The target is a NUDIX domain-containing protein from the Patescibacteria group: MQHLKLINHENVTEEVANGYRKREAVRAIVFDKDNLVGILHATKNDYYKLPGGGIDSGEDQIDALKRECLEEIGSNVDVGKEIGLIVEYRSQQNLKQISYCYLAKVVGEKKTPELTDNEISEGFVQVWLPFEEAKKKLSESPMNVYEATYMVTRDSTFINEAGKILTEKH

The starting minibinder is: QINLLSYLAERGRQLAERLAGKDEAVVAEANERLREWIEAVIDGDEEEQAKYERLAREILRRYLGPEQ

This is the structural model for those sequences.
Amino acid sequence: MQHLKLINHENVTEEVANGYRKREAVRAIVFDKDNLVGILHATKNDYYKLPGGGIDSGEDQIDALKRECLEEIGSNVDVGKEIGLIVEYRSQQNLKQISYCYLAKVVGEKKTPELTDNEISEGFVQVWLPFEEAKKKLSESPMNVYEATYMVTRDSTFINEAGKILTEKH
Amino acid sequence: QINLLSYLAERGRQLAERLAGKDEAVVAEANERLREWIEAVIDGDEEEQAKYERLAREILRRYLGPEQ
Repeated sequence: MQHLKLINHENVTEEVANGYRKREAVRAIVFDKDNLVGILHATKNDYYKLPGGGIDSGEDQIDALKRECLEEIGSNVDVGKEIGLIVEYRSQQNLKQISYCYLAKVVGEKKTPELTDNEISEGFVQVWLPFEEAKKKLSESPMNVYEATYMVTRDSTFINEAGKILTEKH
Repeated sequence: QINLLSYLAERGRQLAERLAGKDEAVVAEANERLREWIEAVIDGDEEEQAKYERLAREILRRYLGPEQ
């Protein structure tokens, strides 16, 4: 999977970051049958993100992605083409995170999401938008908390790359 | 050379608006060709992608005209 970006706002060295706790996560650009893209609005802090999350013990990336899409946007999905990976060095969280991103499509009917307590407290709501509107929402999300300064850059980069894949035949 | 996804998504919405009170079957066909194109890209099927990209452009050109 191609390496799209290292996000390192605090300019830590690779040696320092390799001492951080490590997390692997999956993200998806999900199209439904009406050609809309599924994203999440965190209404408490008014930011948008791609569906996805950490890979649980015993899961592979595809299993984790299917679980996250069902939990967050109420959708079973077929996982398709790889978009790429992004590495984050988050010194304030002692975290080195690697996110793997895929194109995906909804299969079957949409269901009620099963949000975690944390997601409920953040006010997560699934939003289905045309691709360019989803891209705009992700890119223009406020960077009003530490996590958002990484997440907005990451998810903007993923959806921009999805756009290249969809419009350039290579 | 136009960004097909950006154009088709926006034009699909505009197409529905421009065809309001006209032939819903045409709007449905256009949306189906777009869905087939997107699905072919997602599946990594280059041959189907080229096919449905062409078909999606044809139906849009027929009803939106050569306004580029």

The site combines hydrophobic target residues (Phe31, Leu103, Phe131, Leu166) with polar ones (Lys33, Asn35, Lys105). The binder meets it with its first two helices. All structures and effects on binding are a model's predictions, not measurements. Each trial modifies the best design so far, called the parent.

## Trial 1

Q: After L5K+E39M+E46F, does the binder bind more or less avidly?

A: Far less avidly, the model suggests. No reliable pose emerges. Binder Leu5 normally rests against target Phe131, Leu166 and Thr167, where lysine would probably bury a charge. The replacements at Glu39, beside target Lys105, and the noncontacting Glu46 may also contribute.

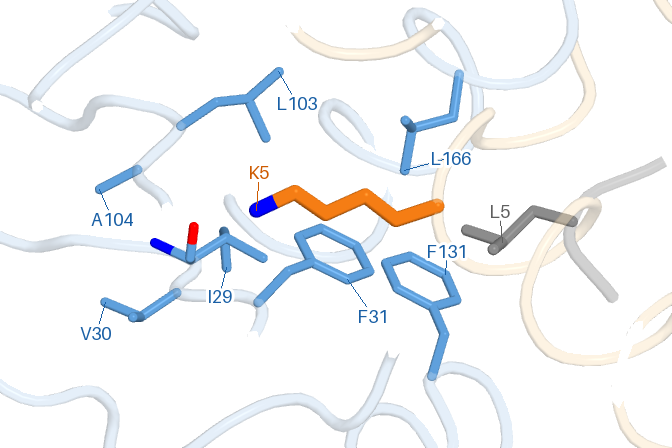
L5K, overlaid on the parent's pose near target Phe31, Phe131 and Leu166, with the old side chain gray, the new orange and target residues blue. Each close-up shows one of several predicted models, with close polar atoms joined by dashes; a bond that most other predictions lack is treated as absent in the text.

## Trial 2

Q: Is it true that I2M+A30F+E48K would leave binding unaffected?

A: No, predicted binding rises sharply, and this becomes the parent. None of these positions steadily touches the target, before or after, so the effect seems indirect. The pose shifts: binder Asn3 gains a hydrogen bond to target Glu132 and contact with Gly163, while binder Leu4 reaches target Thr167.

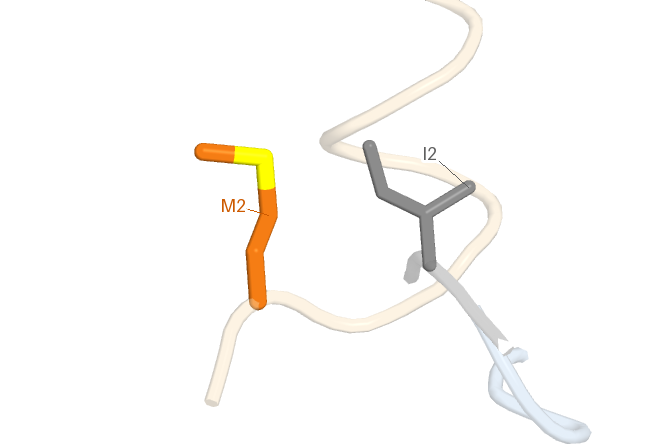
I2M, with the old binder overlaid on the new pose and no target residue near enough to draw.

## Trial 3

Q: Does E53A+R62K raise binding?

A: It does, in the prediction, and both replacements are carried forward. Binder Glu53 only grazes target Lys169; neither new residue makes steady contact. Elsewhere, binder Leu4 gains a backbone hydrogen bond with target Leu166 and binder Val41 meets target Ile165, perhaps outweighing the loss of binder Asn3's hydrogen bond.

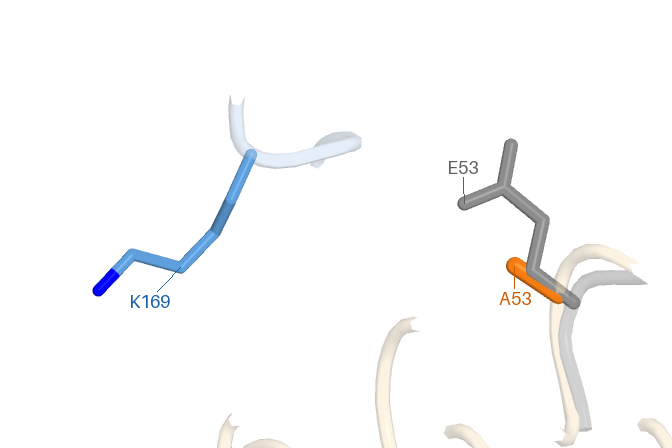
E53A near target Lys169.

## Trial 4

Q: Is binding more or less avid with L34F+E39R+E46T?

A: Much less avid, by prediction. The model cannot place the binder reliably. In the parent, Leu34 touches target Asn35, Glu39 touches target Lys105, and Glu46 now forms a salt bridge with target Lys169. Phenylalanine may crowd the first contact, arginine may repel Lys105, and threonine cannot keep the bridge.

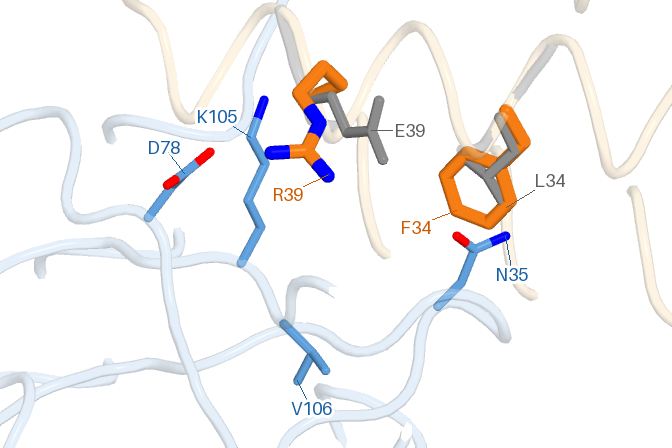
L34F+E39R, overlaid on the parent's pose near target Asn35 and Lys105.

## Trial 5

Q: Would L4W+I42M+E46Y leave binding unaffected?

A: No, predicted binding drops steeply. The pose becomes uncertain. Binder Ile42 nestles among target Phe31, Leu103, Ala104 and Lys105, and its backbone hydrogen-bonds to Lys81. Flexible methionine may fit less well than branched isoleucine, but the bulky replacements at binder positions 4 and 46 confound that reading.

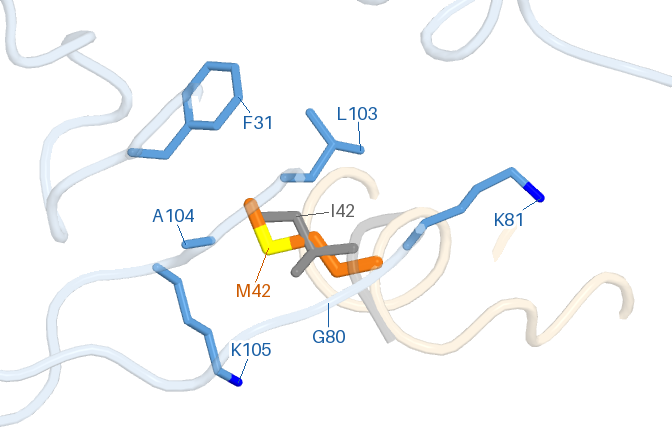
I42M among target Phe31, Lys81, Leu103, Ala104 and Lys105.

## Trial 6

Q: Say whether L4F+S6D raises binding.

A: It doesn't; computed binding is flat, and the parent stays. Binder Phe4 keeps leucine's contacts with target Thr167 and Glu168, but positions 4 and 5 lose their backbone bonds to target Leu166. Binder Asp6, like serine, hydrogen-bonds to target Glu132. Its new salt bridge with target Lys135 may offset repulsion from that glutamate.

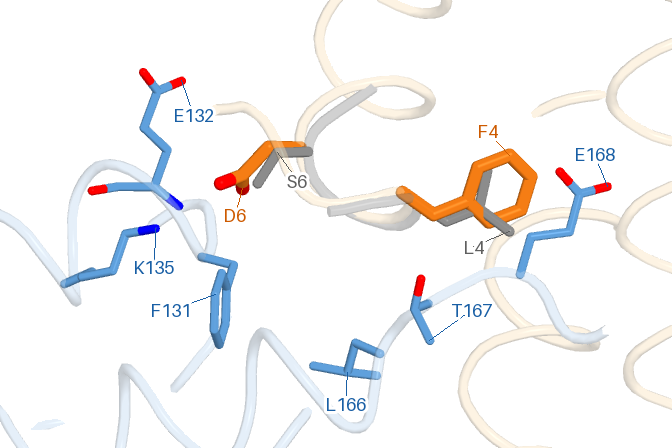
L4F+S6D near target Glu132, Lys135, Thr167 and Glu168.

## Trial 7

Q: After E39D+R57Y, does the binder bind more or less avidly?

A: Far less avidly, it seems from the model. Binder Asp39 still touches target Lys105, but Tyr57, in helix 3, cannot reproduce arginine's salt bridge with target Glu168. Binder Val41 also loses target Ile165. The broken charge pair is a plausible cause, though not an isolated one.

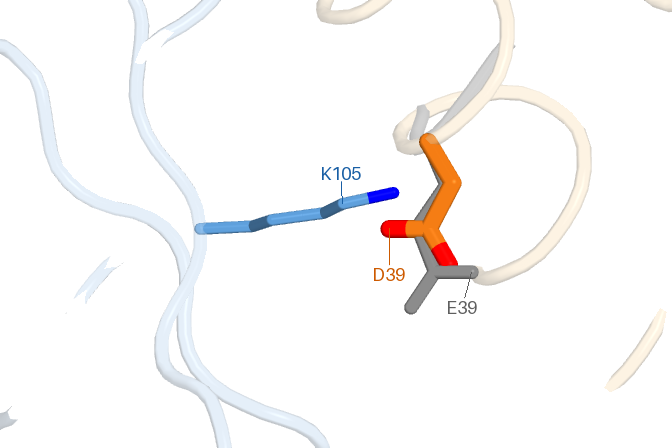
E39D beside target Lys105.

## Trial 8

Q: Is it true that I42D+Q49E would leave binding unaffected?

A: No, binding is expected to drop. The binder adopts a different pose, with Asp42 hydrogen-bonding to target His9, while position 49 still makes no steady contact. A carboxylate presumably cannot settle into isoleucine's largely hydrophobic pocket.

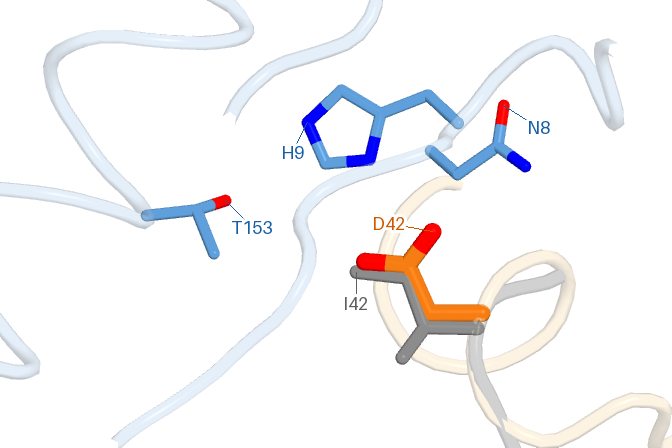
I42D near target Asn8, His9 and Thr153, with the old binder overlaid on the new pose.

## Trial 9

Q: Do the replacements S6Y+R35T+W37H raise binding?

A: They don't; they greatly lower predicted binding. No dependable pose remains. Tyrosine may be too large for binder Ser6's place against target Glu132. Threonine lacks binder Arg35's reach toward target Lys33, and histidine offers target Leu166 less hydrophobic surface than binder Trp37.

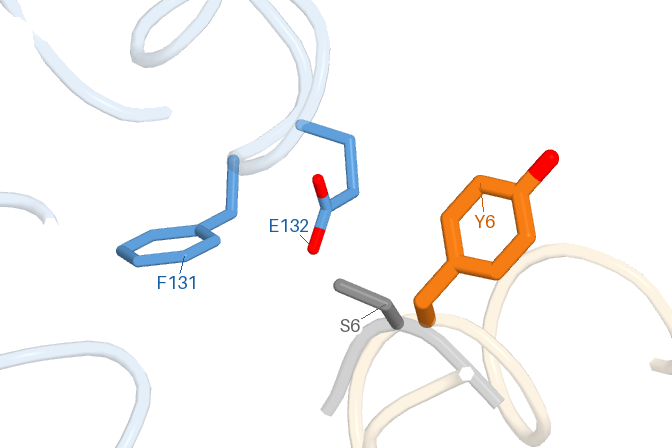
S6Y near target Phe131 and Glu132.

## Trial 10

Q: Does N3P+Q49E make binding more or less avid?

A: Much less avid, the prediction says. Binder Pro3 touches target Gly163 as asparagine does, and binder Glu49 merely brushes target Lys169. These contacts do not explain the loss.

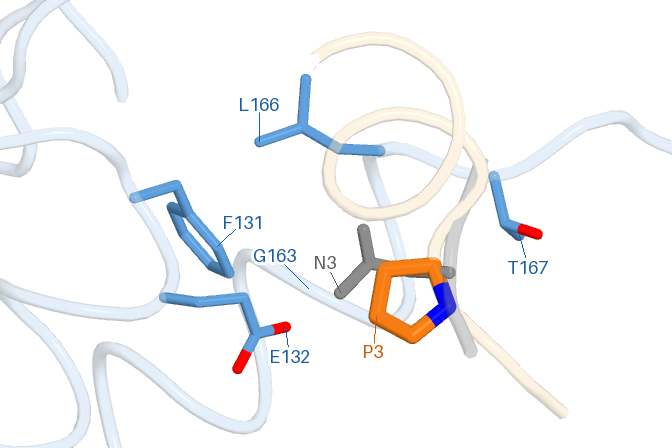
N3P near target Phe131, Glu132 and Gly163.

## Trial 11

Q: Would binding be unaffected by I38V+Q49H?

A: No, modelled binding falls sharply. Binder Val38 keeps target Phe31 and Asn35, while binder His49 newly touches target Lys169 and hydrogen-bonds to Thr167's backbone. Binder Asn3 gains contacts too. However, binder Leu5 loses its bond to target Leu166, and binder Asn31 and Leu34 release target Asn35. Smaller valine may seat helix 2 differently, or histidine may displace it.

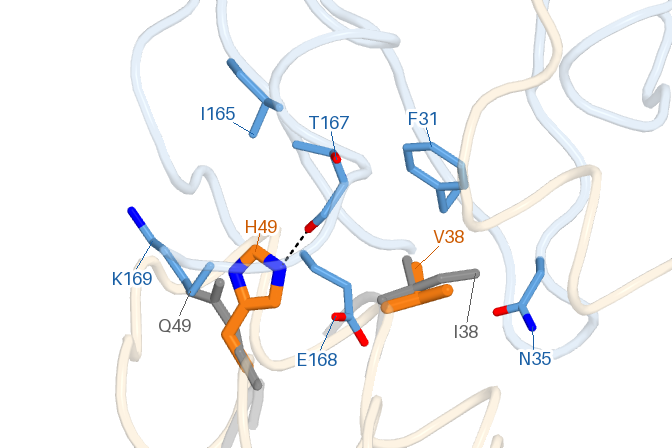
I38V+Q49H near target Phe31, Asn35, Thr167 and Lys169.

## Trial 12

Q: Say whether N3T+L4M+E39D raises binding.

A: It doesn't; predicted binding is far weaker. Binder Thr3 keeps target Gly163, but Met4 loses target Glu168, and the shorter Asp39 scarcely reaches target Lys105. Hydrogen bonds from binder Leu5 to target Leu166 and binder Asn31 to target Asn35 also disappear, suggesting looser seating of both helices.

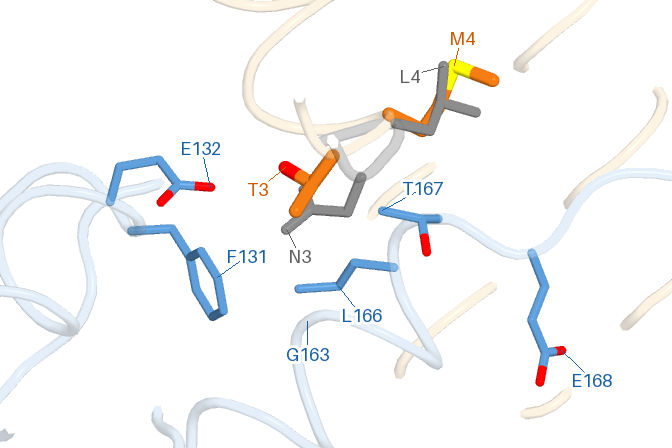
N3T+L4M near target Gly163, Leu166, Thr167 and Glu168.

## Trial 13

Q: With I42F+E46L, does the binder bind more or less avidly?

A: Far less avidly, according to the model. It finds no convincing pose. Phenylalanine is hydrophobic but may overfill binder Ile42's pocket beside target Phe31 and Leu103. Leucine at binder position 46 also removes the salt bridge with target Lys169.

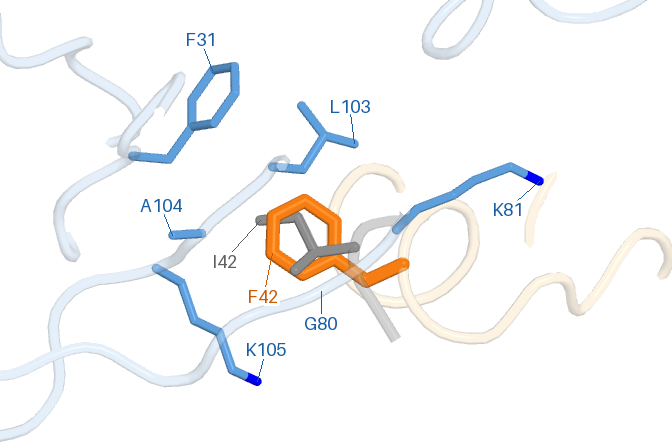
I42F among target Phe31, Leu103, Ala104 and Lys105.

## Trial 14

Q: Is it true that L4K+I42T would leave binding unaffected?

A: No, computed binding drops heavily. The binder has no reliable placement. Threonine is branched like binder Ile42 but smaller and polar, so it probably underfills the pocket. Lysine also replaces binder Leu4's compact hydrophobic surface against target Thr167 and Glu168.

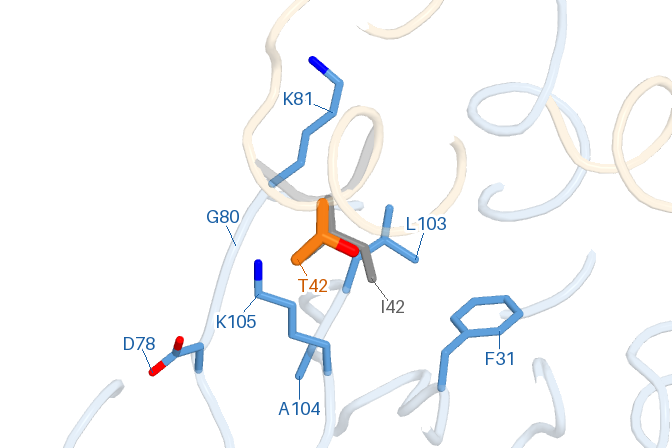
I42T, overlaid on the parent's pose near target Phe31, Leu103 and Ala104.

## Trial 15

Q: Does W37F+I38P+I42D raise binding?

A: It doesn't; it lowers predicted binding severely. No trustworthy pose results. The binder's ring against target Leu166 shrinks, proline probably distorts helix 2 where Ile38 meets target Phe31 and Asn35, and aspartate brings charge to Ile42's pocket.

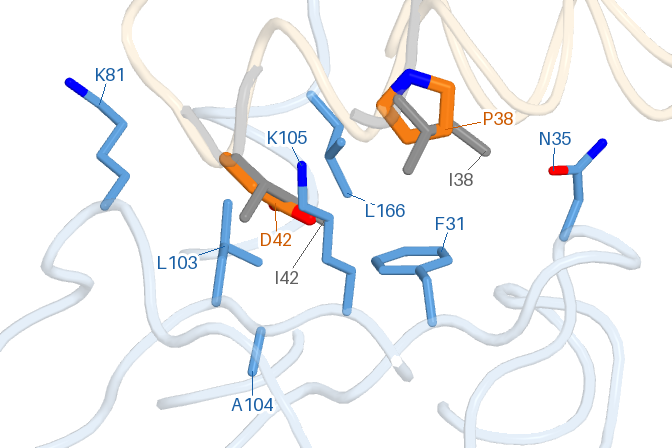
I38P+I42D, overlaid on the parent's pose near target Phe31, Asn35 and Leu103.

## Trial 16

Q: After L34V+R35A, is binding more or less avid?

A: Much less avid, as modelled. Binder Val34 retains target Asn35, but Ala35 only skims target Lys33, which arginine leans against. Binder Ile42 loses target Phe31 and binder Leu5 its bond to target Leu166. A new salt bridge between binder Glu39 and target Lys105 apparently cannot compensate.

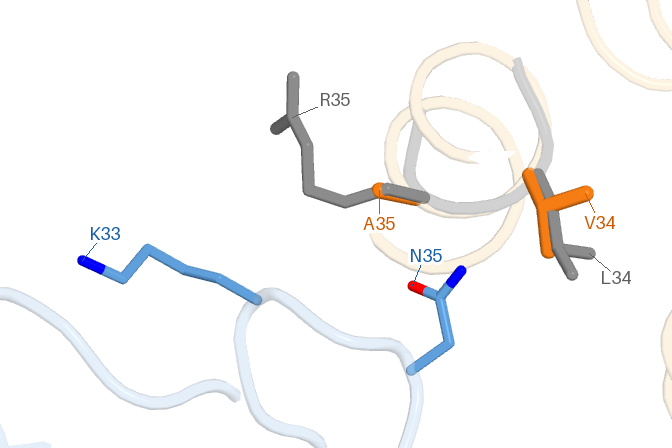
L34V+R35A near target Lys33 and Asn35.

## Trial 17

Q: Would I38W+E46T leave binding unaffected?

A: No, predicted binding plunges. The model settles on no clear pose. Tryptophan is probably too bulky for binder Ile38's space against target Phe31 and Asn35, while threonine again removes the binder's bridge to target Lys169.

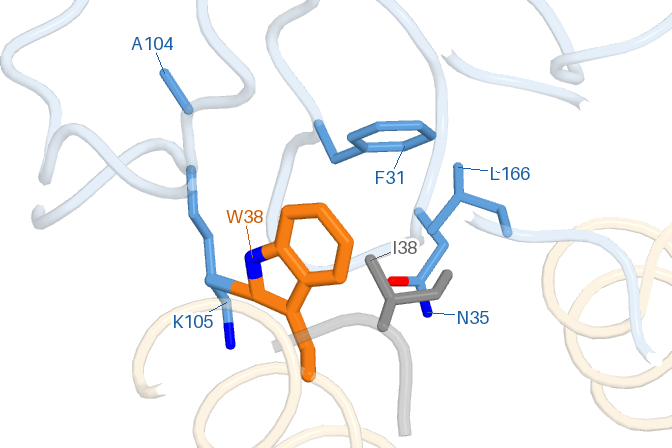
I38W near target Phe31, Asn35 and Leu166.

## Trial 18

Q: Say whether N31H+E39Y+E46M raises binding.

A: It doesn't; predicted binding is essentially flat, so the parent stays. Binder His31 keeps the hydrogen bond to target Asn35, which uses the binder's backbone. Binder Tyr39 lies against target Lys105 as glutamate does, while Met46 hardly touches target Lys169. Neither glutamate appears essential here, so losing their charges probably does not by itself explain the earlier drops.

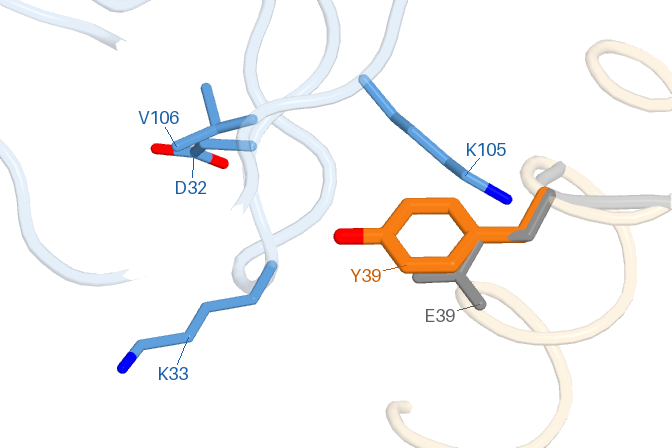
E39Y near target Lys33 and Lys105.

## Trial 19

Q: After R35K+V41A, does the binder bind more or less avidly?

A: Far less avidly, the model indicates. Lysine keeps binder Arg35's charge but only grazes target Lys33. Alanine gives up binder Val41's packing against target Ile165 and Leu166, probably leaving a gap. Binder Leu4, Leu5 and Asn31 all lose their backbone hydrogen bonds to the target.

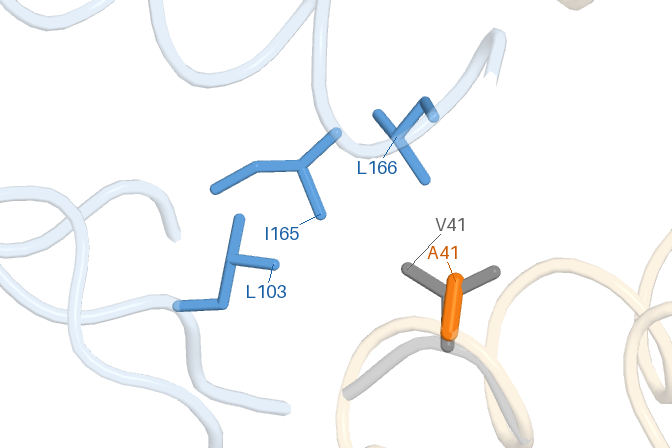
V41A near target Leu103, Ile165 and Leu166.

## What this target wants

The best design comes from trial 3 and carries I2M+A30F+E48K+E53A+R62K, with predicted binding far above the start: QMNLLSYLAERGRQLAERLAGKDEAVVAEFNERLREWIEAVIDGDEEKQAKYARLAREILRKYLGPEQ

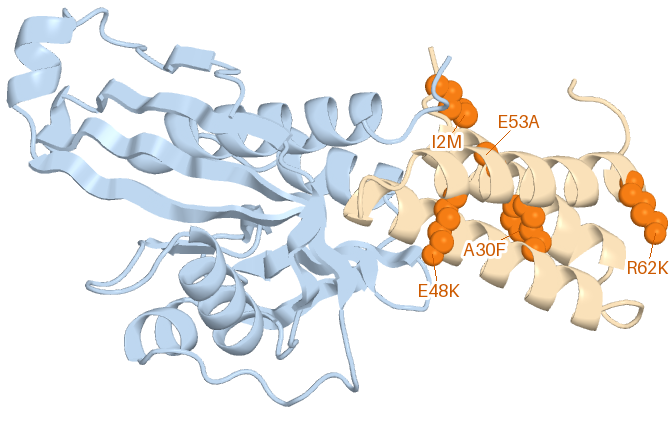
The final complex, with the target pale blue, the binder pale orange and the changed side chains as orange spheres.

None of these replacements steadily touches the target, so they probably help through the binder's shape or seating. Because every trial combines replacements, preferences at single positions remain inferences.

The predictions favor a closely fitted hydrophobic face: binder Leu5, Trp37 and Val41 around target Leu166, and Ile38 and Ile42 against target Phe31. Every variant replacing Ile42 fares worse, whether the newcomer is flexible, aromatic, polar or charged. Around this core, they favor the backbone bonds from binder Leu4 and Leu5 to target Leu166, the long Arg35 beside target Lys33, and Arg57 paired with target Glu168.

The edges allow some freedom: the binder tolerates Phe4 with Asp6, and His31 with Tyr39 and Met46. The predictions argue against burying charge, putting proline in helix 2, or shrinking or enlarging the side chains of the hydrophobic core.